# Shaping a nanobody against a PII uridylyl-transferase

How does a binder grip a surface where strands meet a loop, and oily side chains lie beside acidic ones? Covering nonpolar groups is usually favorable, but polar groups that lose their water need new partners. This site on the PII uridylyl-transferase of Cyanophyceae poses that problem to a 122-residue nanobody.

The target sequence, which may be a single domain of the protein: MNELYLNHPTFGLLYSLCQVDENQALFTTLYAQRLFFRVYFRPPDNSGDPAAMEELVFDPISRNEARQLIEEQMRLLRRAARQDELEQLQLIYKQTFS

The starting nanobody: EVQLVESGGGVVQPGGSLRLSCAASGFSIISYLMYWYRQAAGIERELIASINVLGATAYVDSVKGRFTISRDNSENTMYLQMNSLRAEDTGLYYCARRGVIFNGIGGGRTYWGQGTLVTVSS

All structures and outcomes here are computed rather than measured, with each effect judged by comparing modelled interfaces. Each round alters the baseline, meaning the best design so far, and is compared with it. Substitutions are always in the binder, whose variable loops are CDR1, CDR2 and CDR3. Numbering is sequential along each chain and follows no antibody scheme.

## Round 1: S31→L

Q: What does leucine do in place of this CDR1 serine?

A: S31→L is predicted to diminish binding. A small hydroxyl side chain becomes a larger, oily one, but neither design has a reliable placement on the target, so contacts cannot explain the result. The start remains the baseline.

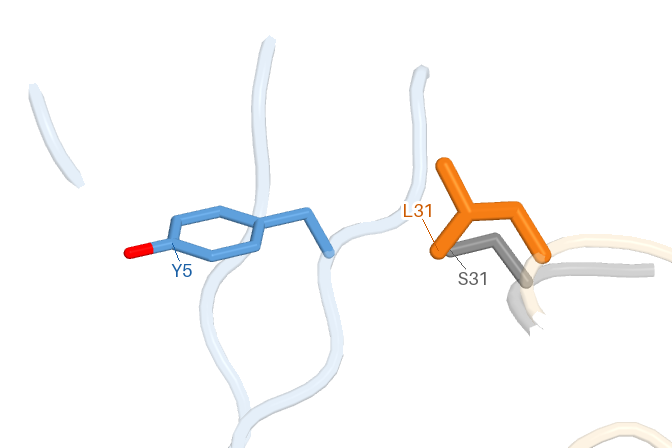
S31→L near target Y5, with the old side chain gray, the new one orange and target residues blue. Each close-up shows one of several predicted models, with close polar atoms joined by dashes; the description keeps to bonds found in a majority of the models.

## Round 2: R98→Y

Q: How does tyrosine compare with arginine at this CDR3 position?

A: With R98→Y, predicted affinity is lower. An aromatic ring replaces a positive charge, again without a trustworthy complex to interpret. The binder keeps R98.

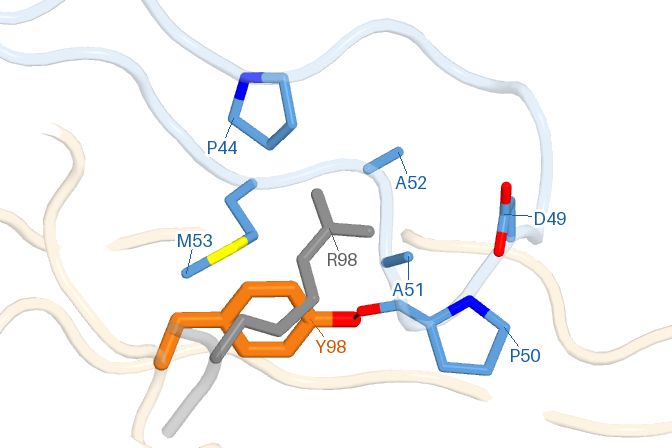
R98→Y with target P44, P50, A51 and M53.

## Round 3: I101→R

Q: What happens when a CDR3 isoleucine becomes arginine?

A: I101→R is predicted to boost binding and becomes the baseline. The nanobody now takes a definite position. Its R101 rests against target M53 and makes backbone-to-backbone hydrogen bonds with target E54 and L56. Arginine's long hydrocarbon stem and positive tip plausibly suit a methionine flanked by acidic residues.

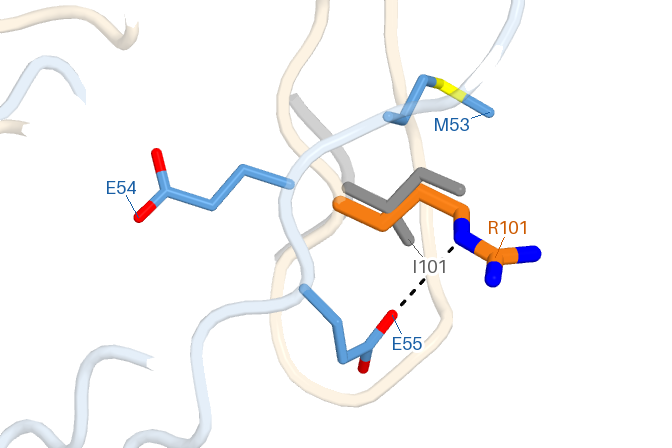
I101→R beside target M53, E54 and E55.

## Round 4: L33→S/V100→A

Q: What follows from smaller side chains in CDR1 and CDR3?

A: L33→S/V100→A is superior by the score, and both substitutions carry forward. Binder L33 lay against target E54, whereas S33 hydrogen-bonds to it, probably a better match for an acidic residue. Binder V100 touched target L56, while A100 only grazes target M53 and E54. Elsewhere, binder R98 gains contact with target P50, and binder G104 loses a backbone hydrogen bond to target E55. Neither substitution can be credited alone.

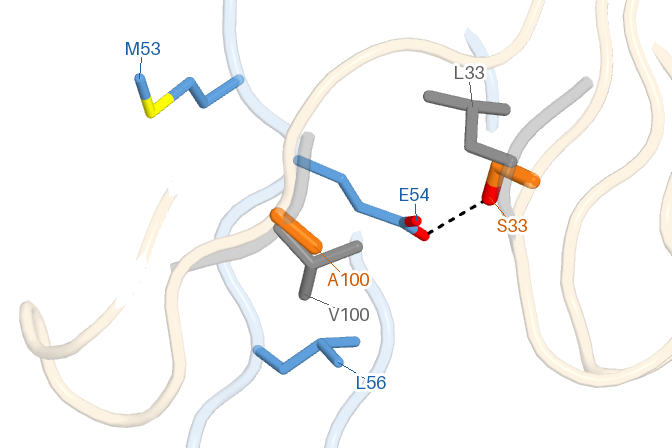
L33→S/V100→A with target M53, E54 and L56.

## Round 5: R101→A

Q: What if this CDR3 arginine is trimmed to a methyl group?

A: The R101→A variant is predicted to bind worse, so R101 stays. Alanine preserves the backbone bonds to target E54 and L56 but gives up the packing against target M53 and E55 and the salt bridge to E55. Binder R98 also loses target D49 and P50, and binder V53 loses target L6. The arginine side chain therefore appears to contribute beyond backbone pairing.

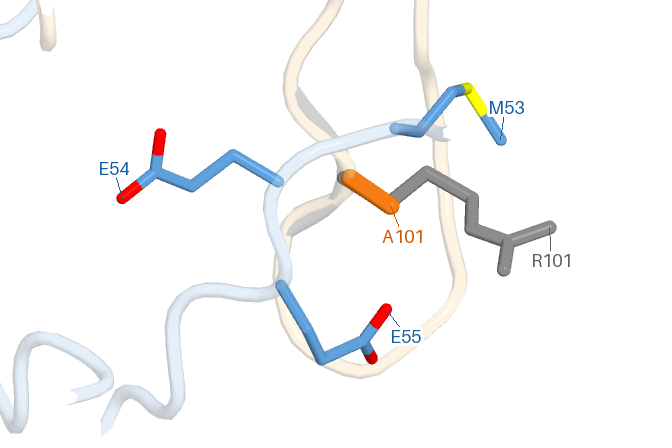
R101→A beside target M53, E54 and E55.

## Round 6: S33→P/R101→L/F102→I

Q: How does a CDR1 proline fare alongside two aliphatic replacements in CDR3?

A: Predicted affinity is far lower for S33→P/R101→L/F102→I, and the baseline stands. No dependable complex emerges. The substitutions remove the serine that bonded to target E54, the charge paired with target E55, and the ring that lay against target H8, P9, L56 and F58. Their separate costs are unknown.

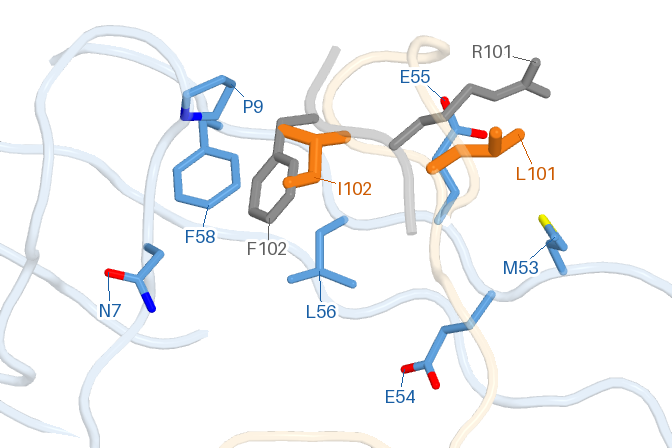
R101→L/F102→I among target P9, M53, E55, L56 and F58.

## Round 7: N103→F

Q: What does phenylalanine do in place of this CDR3 asparagine?

A: N103→F is predicted to diminish binding sharply and is dropped. Binder N103 paired its backbone with target L56, touched target V57 and F58, and hydrogen-bonded to the F58 backbone. The variant has no reliable placement, perhaps because a bulky, nonpolar ring is a poor partner for a strand's exposed backbone.

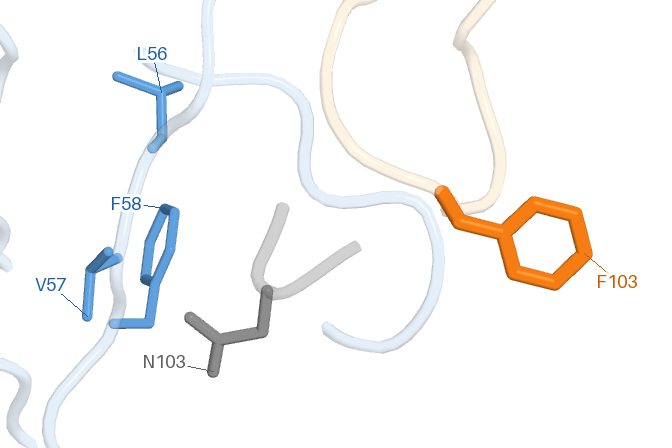
N103→F laid onto the baseline pose, near target L56, V57 and F58.

## Round 8: L54→T

Q: How does threonine compare with this CDR2 leucine?

A: L54→T is far inferior by the score, so leucine remains. Binder L54 nestled against target N23, Q24 and F41, and with threonine the binding geometry becomes uncertain. The shorter, more polar side chain may cover that patch poorly.

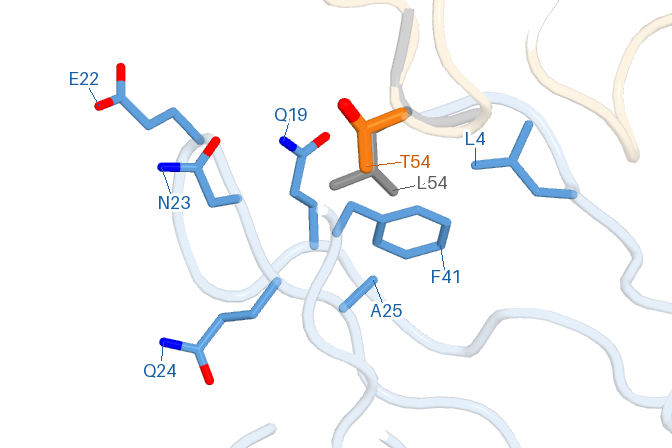
L54→T overlaid on the baseline pose, with target N23, Q24 and F41.

## Round 9: T57→L/N103→W

Q: What comes of larger hydrophobic residues in CDR2 and CDR3?

A: T57→L/N103→W is predicted to bind much worse and is set aside. The variant cannot be placed with confidence. Binder T57 only brushed target P44, whereas N103 ran along target L56 to F58. Round 7 makes the ring at 103 a likely cause, though L57 may contribute.

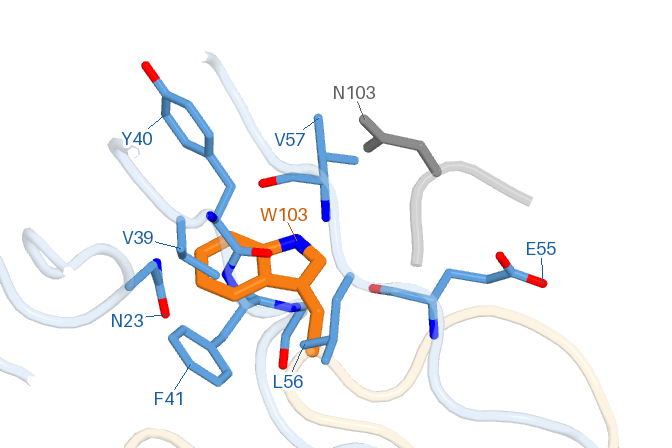
N103→W laid onto the baseline pose, with target E55, L56 and V57.

## Round 10: N52→V/T57→W

Q: What if two polar CDR2 residues become valine and tryptophan?

A: N52→V/T57→W gives much lower predicted affinity, and neither substitution is kept. Binder N52 leaned on target P44, which T57 scarcely reached. Lost polarity or added bulk could be responsible, but the variant offers no credible complex to tell them apart.

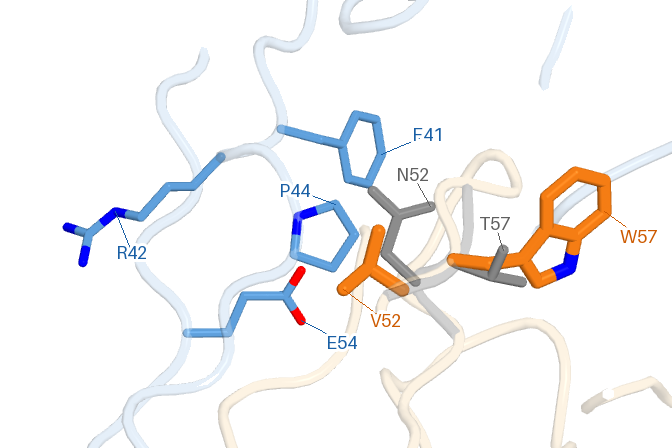
N52→V/T57→W overlaid on the baseline pose, near target F41, P44 and E54.

## Round 11: A58→L

Q: What is the effect of extending a CDR2 alanine to leucine?

A: A58→L is predicted to boost binding and joins the baseline. Alanine touched target P44, and leucine reaches target N46 as well. The nanobody shifts: its Y35 meets target M53 and bonds to the target E54 backbone, while its E44 meets target P50. Binder I30, S31 and L47 lose contacts with target L4, Y5 and N46, respectively. A closer fit to the target loop seems to outweigh those losses.

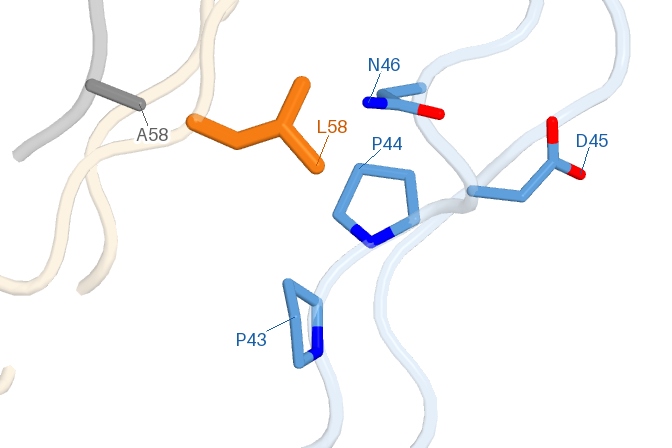
A58→L along target P43, P44, D45 and N46.

## Round 12: L54→F

Q: How does an aromatic ring fare at binder position 54?

A: L54→F is far inferior by the score and is discarded. Phenylalanine keeps leucine's partners, adds target A25, F27, V39 and Y40, and makes a backbone hydrogen bond to target Q19. However, the nanobody moves. Binder Y35 loses target M53 and exchanges its bond to the target E54 backbone for another with that residue, and binder E44 leaves target P50. These disruptions may outweigh the gains, which include binder S31 bonding to target Y5 and binder N52 touching target F41.

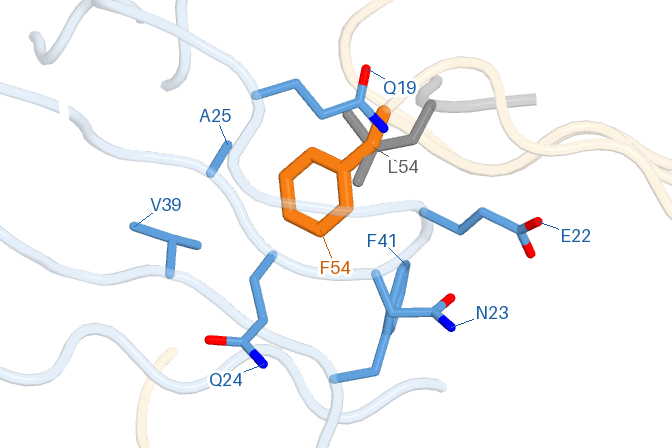
L54→F among target Q19, N23, Q24, A25, V39 and F41.

## Round 13: L54→I/A100→S/N103→S

Q: What happens with isoleucine in CDR2 and two serines in CDR3?

A: L54→I/A100→S/N103→S is predicted to diminish binding greatly, leaving the baseline unchanged. Isoleucine alters the branching that faced target N23, Q24 and F41. The serines replace an alanine touching target E54 and an asparagine bonded to target L56 and F58. With three changes and no settled placement, the cause is unresolved.

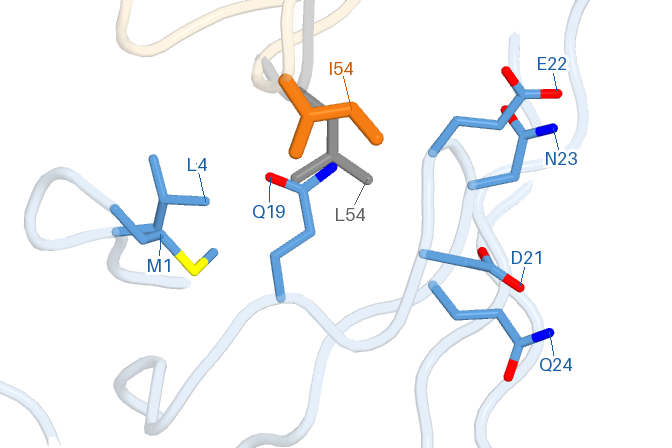
L54→I laid onto the baseline pose, near target Q19, N23 and Q24.

## Round 14: L54→Q

Q: How does glutamine compare with leucine at this CDR2 position?

A: Predicted affinity is far lower with L54→Q, so L54 stays. An amide could in principle bond to target N23 or Q24, but no convincing complex forms. Together with threonine and phenylalanine, this suggests that the patch by target F41 favors both leucine's size and its nonpolar character.

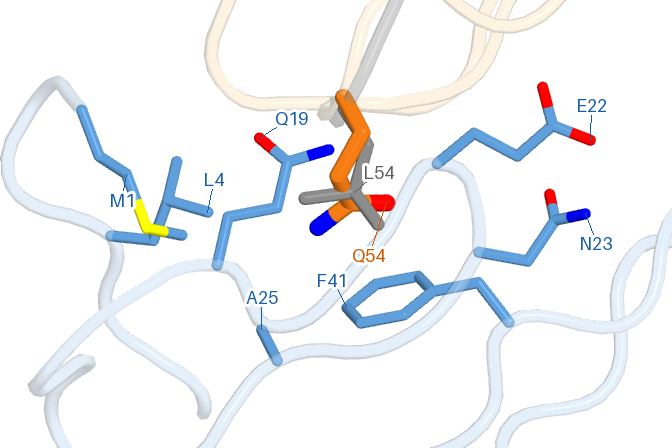
L54→Q overlaid on the baseline pose, with target Q19, N23 and F41.

## Round 15: I30→K/V53→I/G99→D

Q: What results from one substitution in each CDR?

A: I30→K/V53→I/G99→D is predicted to bind better and becomes the baseline. Binder I53 keeps valine's contacts with target L4 and F41 and adds target L6. Binder position 30 merely skims target L4 instead of N2, and position 99 still hardly meets target M53. Binder R98 gains packing and a hydrogen bond at target A51, and binder N103 regains target V57, while binder Y35 loses target M53. Fuller hydrophobic packing at 53 is a plausible explanation, but no variant isolates it.

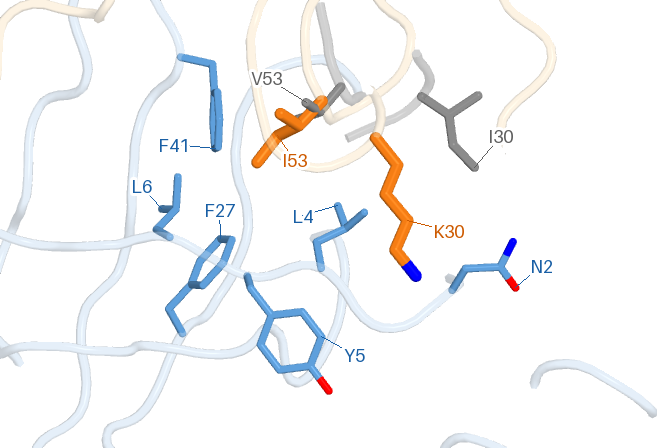
I30→K/V53→I with target N2, L4, L6 and F41.

## Round 16: N52→K/I53→Y/L58→S

Q: What if CDR2 takes on a charge, a ring and a serine together?

A: N52→K/I53→Y/L58→S is much inferior by the score and is not retained. Binder K52 makes a salt bridge with target E54, where asparagine had a hydrogen bond. Binder Y53 trades target L4 for L56, and S58 gives up leucine's hold on target P44 and N46. As the nanobody shifts, its Y35 loses target P44 and the E54 backbone, and its Y37 loses target P50. The salt bridge apparently cannot offset a looser grip on the loop.

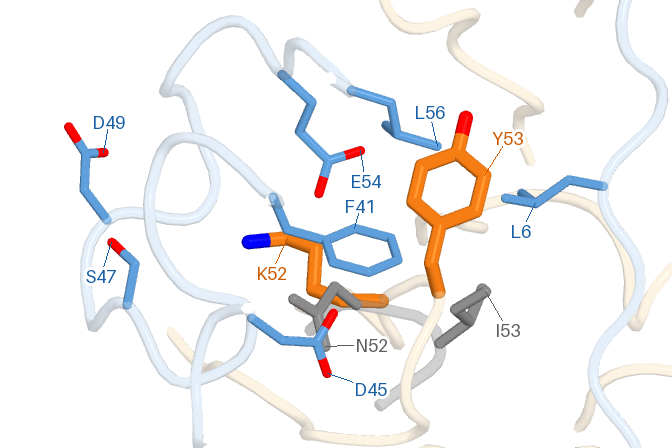
N52→K/I53→Y near target L6, F41, E54 and L56.

## Round 17: I53→Y

Q: What does this CDR2 tyrosine do alone?

A: I53→Y is predicted to bind far worse, and I53 is kept. Isoleucine fitted against target L4, L6 and F41, whereas tyrosine leaves the placement uncertain. A cluster that accepts valine and isoleucine may lack room for the ring or a partner for its hydroxyl.

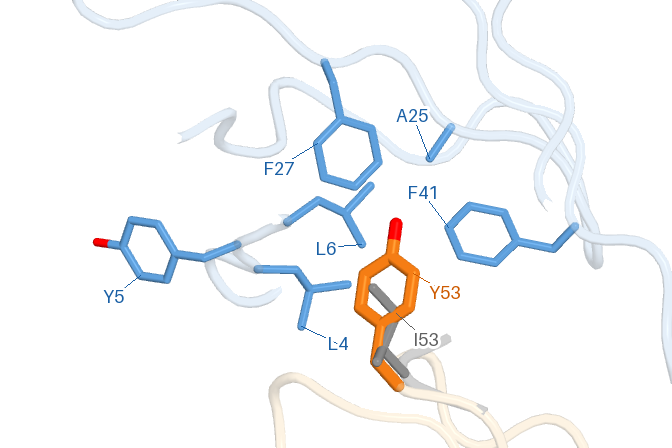
I53→Y laid onto the baseline pose, among target L4, L6, F27 and F41.

## Round 18: R98→V/A100→R

Q: What happens when arginine moves two places along CDR3?

A: R98→V/A100→R has much lower predicted affinity, so the baseline holds. Binder R100 adds a salt bridge to alanine's contact with target E54 and reaches target L56. Binder V98 still touches target M53 but loses the packing at target A51 and the bonds to the P50 and A51 backbone. Binder Y35, E44 and E46 also lose contacts with the target loop, although CDR2 gains some at target E22, N23 and A25. Again, release of the loop may be the larger effect.

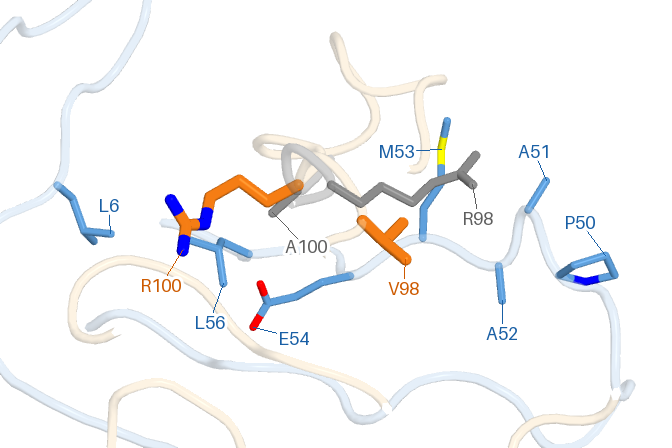
R98→V/A100→R with target P50, A51, M53, E54 and L56.

## The final design

The best design overall comes from round 15 and carries I30→K/L33→S/V53→I/A58→L/G99→D/V100→A/I101→R. It is predicted to bind far better than the start, with a confidently modelled interface.

Its sequence: EVQLVESGGGVVQPGGSLRLSCAASGFSIKSYSMYWYRQAAGIERELIASINILGATLYVDSVKGRFTISRDNSENTMYLQMNSLRAEDTGLYYCARRDARFNGIGGGRTYWGQGTLVTVSS

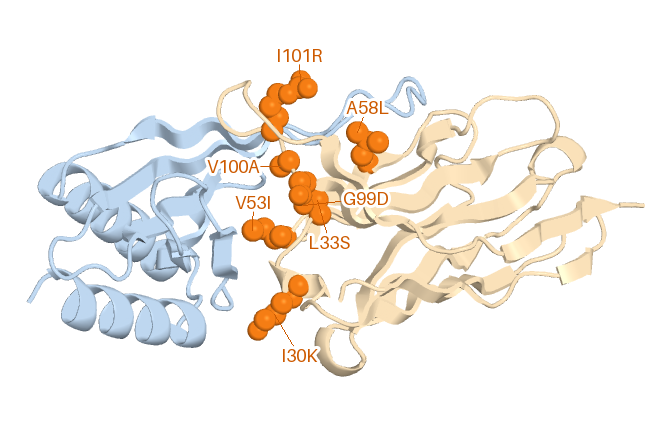
The whole final complex, with the target pale blue, the binder pale orange and side chains that differ from the start as orange spheres.

## What this target wants from a binder

The predictions favor a CDR3 that pairs with the target backbone from E54 to F58 through binder positions 101 and 103. They prefer a long, positive arginine at 101, against target M53 and E55, and a compact, polar asparagine at 103. Between them, the ring of binder F102 covers target H8, P9, L56 and F58.

In CDR2, they favor medium-sized aliphatic side chains: I53 against target L4, L6 and F41, L54 against target Q19, N23 and F41, and L58 against target P44 and N46.

The target loop takes both hydrogen bonds and packing. Binder S33, Y35 and N52 bond to target E54, beside a small A100, and binder R98 bonds to the backbone of target P50 and A51. Binder framework residues Y37, E44, E46, L47 and V60 support the stretch from target P44 to P50.

The predictions argue against aromatic rings at binder positions 53, 54 and 103, polar replacements at 54, and trimming R101. They also disfavor variants that gain local packing or a salt bridge while loosening their hold on the target loop.